Researcher: The target is a bacterial DUF4240 domain-containing protein: MDEATFWYLLAQAIELTEEKLEQKQVAEFQDLELANLKKLLSKLGEDELVGFQEIVDYLMDQAYTWPLWGAGYLIRGGLSDDEFTYFRAGLIMRGKEVYEGALSEPDSLADVPEILPCEDFLYLACETYEERSGDGAIYERYRETINLEPAGEPFDEDDETHLRETYPRLWDLYSQE

The starting design is a 63-residue minibinder: MSRRRPRRWSEEFKELARRLLDDDLTAEEFMAAFEPFSDLAAAYLAARLLRAHVRRKAERARR

What does the site look like?

Modeller: Its helices and loops mix aromatic residues, including W66, W69, Y86 and Y123, with many acidic ones, including D57, D81, E119 and E149. All structures here are modelled, so every effect on binding is a prediction rather than a measurement.

Researcher: Following P6L, in the binder's N-terminal loop, how does binding compare with the start?

Modeller: The start has no reliable pose, so the proline's contacts are unknown. The mutant is predicted to bind better and becomes the baseline. L6 rests against target W66, W69 and F155, and its backbone hydrogen bonds to E157. Leucine probably suits this aromatic patch while supplying the backbone NH that proline lacks.

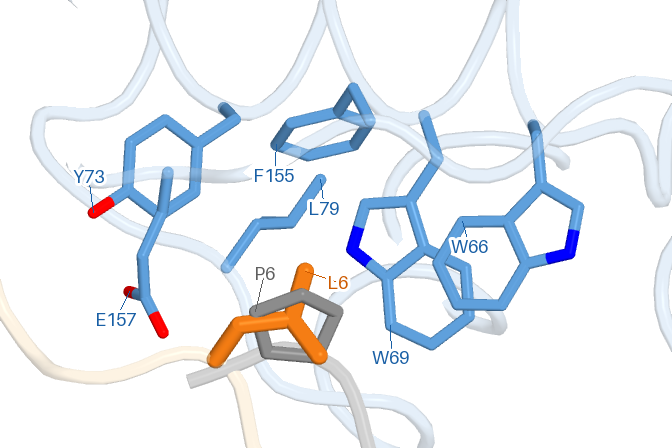
P6L, with the old side chain gray, the new one orange, and target residues including W66, W69 and F155 blue. In every panel, a dashed line is a polar contact in that particular model; a bond that most other predictions lack is treated as absent in the text.

Researcher: True or false: R3M with A43V would outperform the baseline.

Modeller: Loop residue R3 contacts target Y73, G77, E160 and S175, while A43, in helix 3, grazes target Y86 and Y123. False, a tie is predicted, and the baseline stays. M3 finds no lasting partner and V43 only brushes Y123, so the arginine's contacts seem dispensable here.

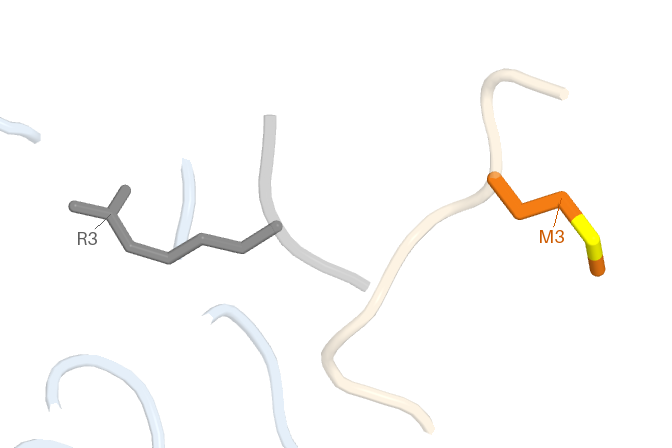
R3M, with the old binder laid onto the new pose and no target residue near enough to draw.

Researcher: Is L6G going to bind worse?

Modeller: L6 sits on the target's W66, W69 and F155. Yes, the prediction is worse, so leucine stays. Glycine keeps the backbone bond to target E157 but loses the aromatic packing, suggesting that the side chain itself matters.

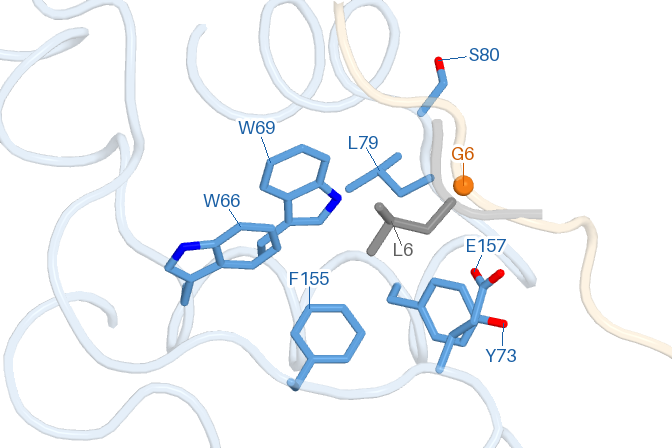
L6G beside target W66, W69, F155 and E157.

Researcher: Can R55E, in helix 3, be regarded as beneficial?

Modeller: R55 lies against target E140 and R141 and forms a salt bridge with E144. No, it is predicted to be inconsequential and is not kept. E55 touches target Y142 instead. Tolerance of a charge reversal suggests that the bridge contributes little.

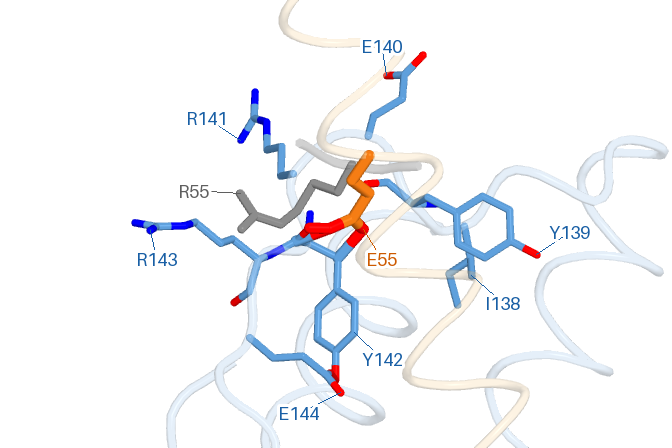
R55E beside target E140, R141, Y142 and E144.

Researcher: Would R8L with A17R hurt binding?

Modeller: Loop residue R8 touches target W66, W69 and P150 and pairs with D81 and E149. A17, in helix 1, meets target L148. Yes, the pair is predicted to hurt and is dropped. No dependable pose remains. Lost charge pairing or crowding at L148 could be responsible.

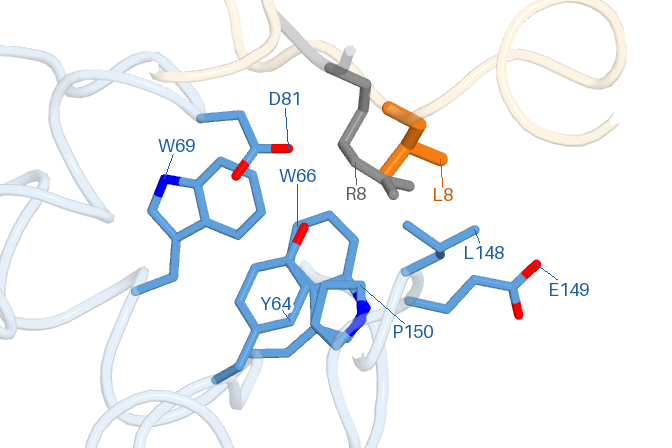
R8L among target W66, W69, D81 and E149.

Researcher: Would K14R with A41G bind better or worse than the baseline?

Modeller: K14, in helix 1, contacts target L148 and E149. A41, in the loop before helix 3, contacts target D82 and Y86. Neither: predicted binding is about the same, and the baseline stands. R14 adds a salt bridge to target D81 as binder R8 loses its own, while G41 keeps only a backbone bond to Y86. Gains and losses may cancel.

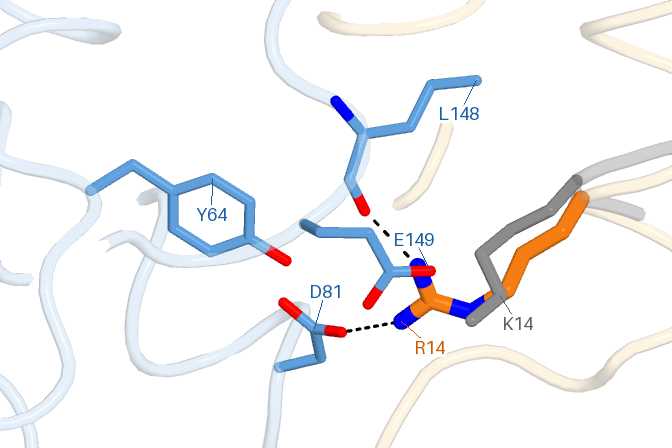
K14R near target D81, L148 and E149.

Researcher: Following L40A and R55K, how does the binder compare?

Modeller: Loop residue L40 only skims target D82, and R55 meets target E140, R141 and E144. Predicted binding is comparable, so neither is adopted. A40 still skims D82, and K55 keeps E140 and R141 without the E144 bridge. Both side chains look peripheral.

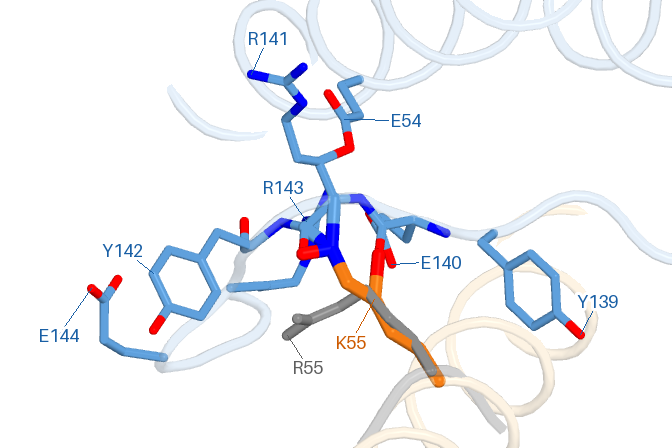
R55K beside target E140, R141 and E144.

Researcher: True or false: A43R with A46V, both in helix 3, would outperform the baseline.

Modeller: A43 hardly reaches target Y86 and Y123, and A46 has no stable target contact. True, this mutant is predicted to bind better and becomes the baseline. R43 forms a salt bridge with target E119, while V46 remains out of contact. The new charge pair is a plausible cause, though neither mutation is tested alone.

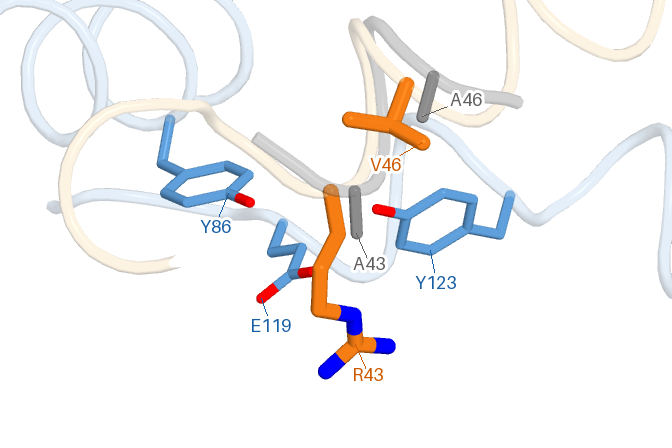
A43R and A46V with target Y86, E119 and Y123.

Researcher: Is Y44S, also in helix 3, going to bind worse?

Modeller: Y44 nestles among target M60, T85, L122 and Y123 and hydrogen bonds to D57. Yes, weaker binding is predicted, so tyrosine stays. Serine touches target Y86 and Y123 but loses the other partners. It is probably too short to fill this largely hydrophobic space or reach D57.

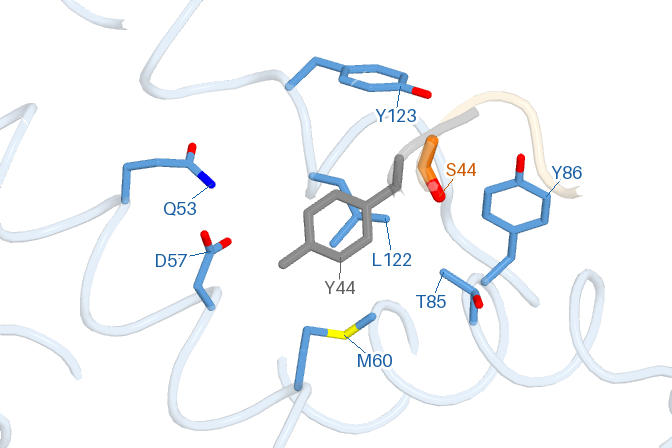
Y44S among target D57, M60, L122 and Y123.

Researcher: Can L6P with K14R be regarded as beneficial?

Modeller: L6 now covers target Y73 as well as W66, W69 and F155, and K14 contacts target L148 and E149. No, the pair is predicted to be detrimental and is discarded. R14 preserves the E149 salt bridge, but P6 loses W66 and the backbone bond to target E157. Proline is the likelier culprit, given the earlier gain from P6L alone.

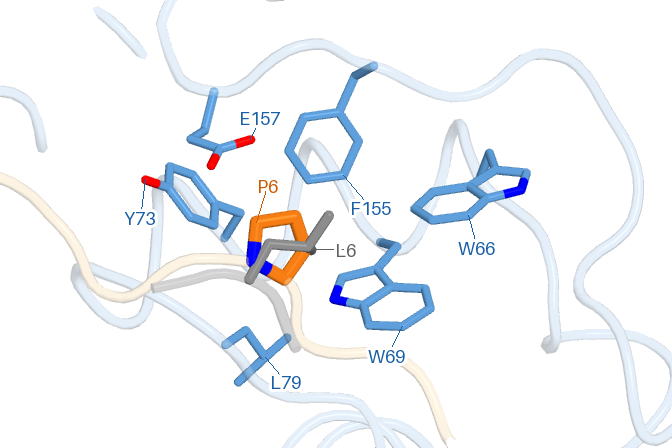
L6P beside target W66, W69, Y73 and E157.

Researcher: Would A41N with A47R hurt binding?

Modeller: A41 makes a backbone hydrogen bond to target D82, while A47, in helix 3, has no regular partner. No, the pair is expected to help, and both join the baseline. N41 lies against target D82 and Y86, R47 reaches target Y123, and binder Y44 gains contact with Y86. The longer side chains may cover these tyrosines more fully, but the credit cannot be divided.

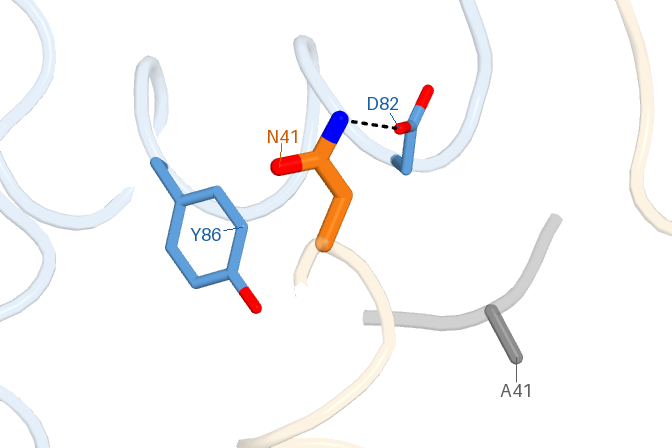
A41N near target D82 and Y86, with the old binder laid onto the new pose.

Researcher: Would Y44K with R51G bind better or worse?

Modeller: Y44 occupies the space around target M60, Y86 and L122, and R51, further along helix 3, leans on target Y139 and Y142. The prediction is far worse, so the baseline holds. The mutant has no trustworthy pose. Lysine may put a charge in hydrophobic surroundings, while glycine removes packing and may loosen the helix.

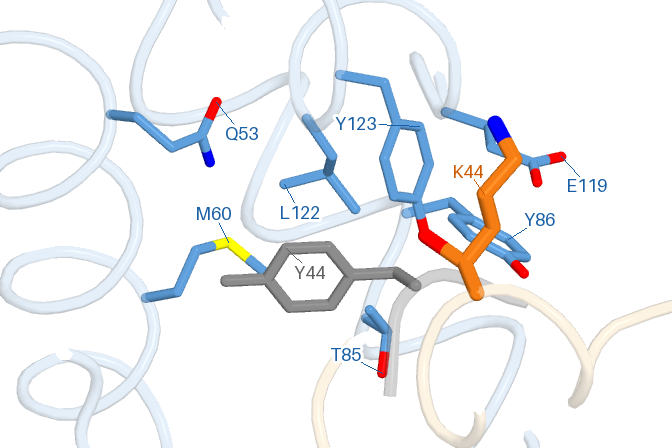
Y44K among target M60, Y86, L122 and Y123.

Researcher: Following N41G and R47F, how does binding compare?

Modeller: N41 touches target D82 and Y86, and R47 touches target Y123. The mutant is predicted to bind worse and is set aside. F47 keeps Y123 and adds target C126, but G41 retains only a backbone bond, and binder R43 and Y44 lose their hold on Y86. A more flexible loop may be the cause, though F47 could contribute.

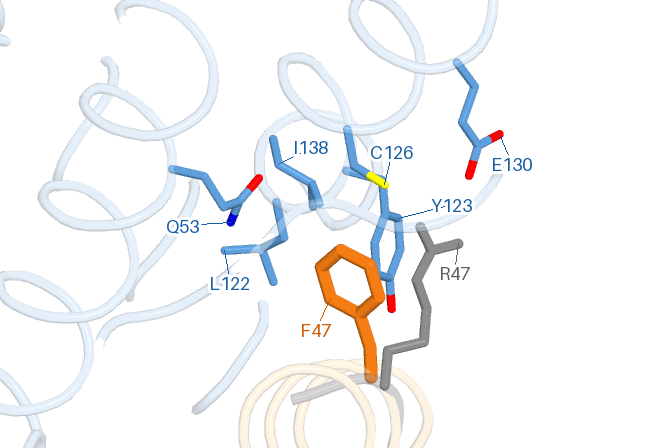
R47F near target L122, Y123 and C126.

Researcher: True or false: R5V with R48W would outperform the baseline.

Modeller: Loop residue R5 pairs with target E157 and D158. R48, in helix 3, forms a salt bridge with target D61, hydrogen bonds to Y142 and T145, and touches D57 and I146. False, it is predicted to underperform by a wide margin and is rejected. W48 keeps some packing but no polar bonds, and V5 bonds through its backbone to target L79 and S80. Losing salt bridges in both regions probably costs more than these contacts return.

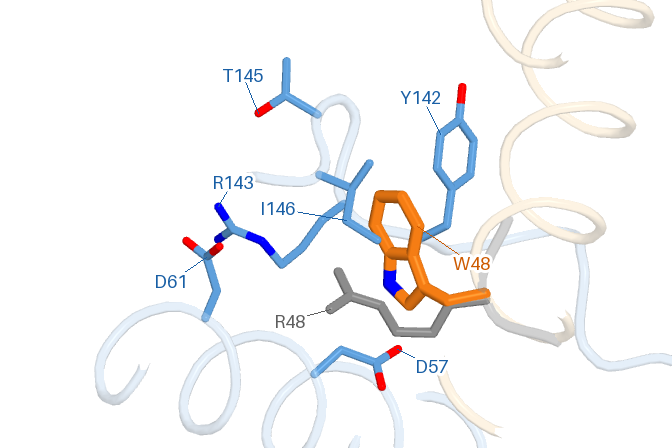
R48W among target D57, D61, Y142 and I146.

Researcher: Is R7Y with R48Y going to bind worse?

Modeller: Loop residue R7 bonds backbone to backbone with target D81, and R48 has its network around target D61. Yes, far worse in the prediction, so neither is kept. Y7 preserves the backbone bond, whereas Y48 merely rests on target D57 and I146. Both aromatic replacements point to a need for arginine at 48, although each comes with a second mutation and lost contacts at binder R3.

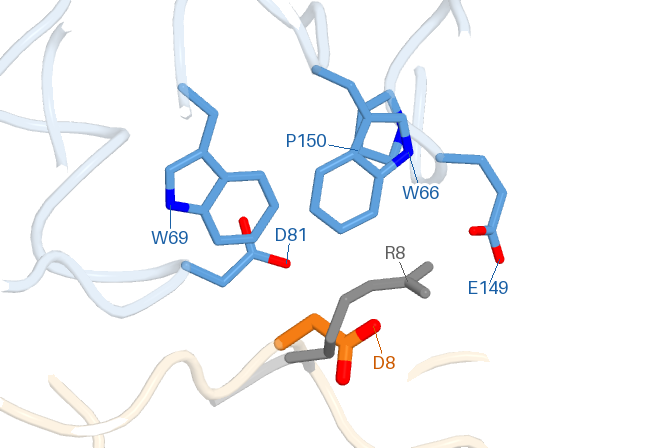
R8D near target W66, W69, D81 and E149.

Researcher: Can that R8D mutation, together with L21M and D39E, be regarded as beneficial? It comes just before the R7Y and R48Y mutant in the series and shares its baseline.

Modeller: R8 lies on target W66 and W69 and pairs with E149. L21, in helix 1, grazes target E144 and I146, and loop residue D39 has no steady partner. No, the trio is predicted to be detrimental and is dropped. D8 touches only target D81, M21 meets target L148, and E39 stays free. An acid at 8 probably suits these acidic surroundings poorly, though its effect is not isolated. Like R48Y, it gives up an arginine's salt bridge.

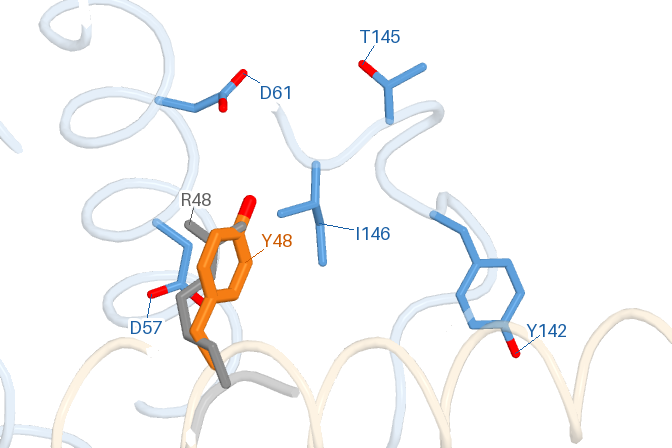
R48Y among target D57, D61, Y142 and I146.

Researcher: Would R5K hurt binding?

Modeller: R5 forms salt bridges with target E157 and D158. No real effect is predicted, and the baseline stays. K5 only brushes target S80 and E157, so those bridges seem optional, at least while the positive charge remains.

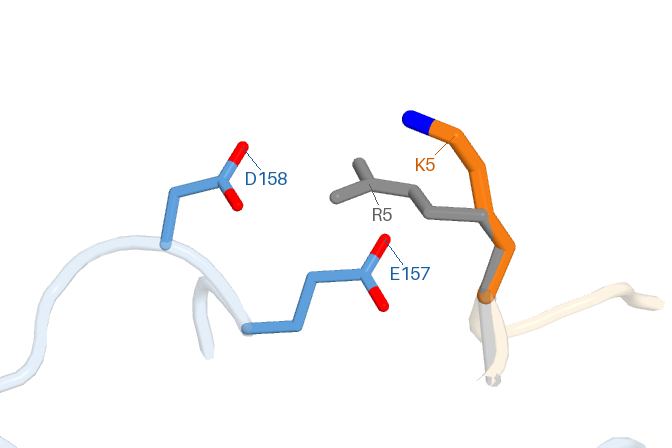
R5K beside target E157 and D158.

Researcher: Would W9F, F13L and A33G together bind better or worse?

Modeller: Loop residue W9 sits against target D81 and D82, hydrogen bonding to D81. F13, in helix 1, and A33, in helix 2, make no persistent target contact. Better binding is predicted, and all three are carried forward. F9 keeps the packing and backbone bond but loses the side-chain bond, and L13 and G33 stay off the interface. Binder L6 gains target Y73, but the contacts do not clearly explain the improvement.

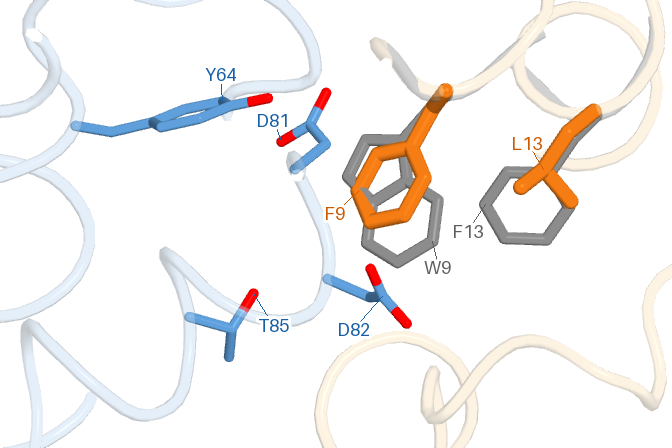
W9F and F13L with target Y64, D81, D82 and T85.

Researcher: Following R4K and R5P in the N-terminal loop, how does the binder compare?

Modeller: R4 bonds to the backbone of target G77 and G78 and pairs with E83, while R5 pairs with target E157 and D158. Predicted binding is comparable, so the baseline is unchanged. K4 makes backbone bonds to target Y73 and G77, and P5 scarcely meets E157. These salt bridges again appear expendable.

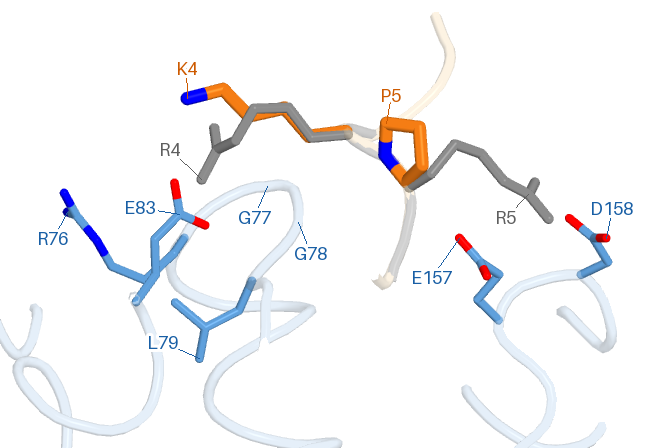
R4K and R5P near target G77, G78, E83 and E157.

Researcher: Which design is best overall?

Modeller: The one carrying P6L, W9F, F13L, A33G, A41N, A43R, A46V and A47R. Its modelled interface is confident, and it is predicted to bind far better than the start: MSRRRLRRFSEELKELARRLLDDDLTAEEFMAGFEPFSDLNARYLVRRLLRAHVRRKAERARR

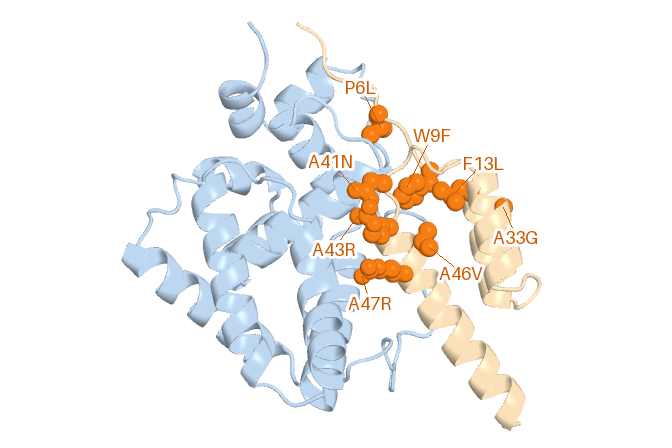
The final complex, with the target pale blue, the binder pale orange and side chains that differ from the start as orange spheres.

Researcher: What does this target want from a binder?

Modeller: The predictions favor two anchoring regions. In the binder's N-terminal loop, they favor leucine at 6 against the target's W66, W69 and F155, and probably arginine at 8 near target E149. In helix 3, they favor tyrosine at 44, packing around target M60 and L122 while bonding to D57. Combined mutations also support arginines at 43 and 48 facing target E119 and D61, and N41 and R47 covering target Y86 and Y123.

Binder positions 3 to 5, 40 and 55 tolerate some change, so not every modelled salt bridge matters. The predictions disfavor glycine or proline at 6 and serine at 44 and, with the caution due to combined mutations, lysine at 44, leucine or aspartate at 8, and aromatic rings at 48.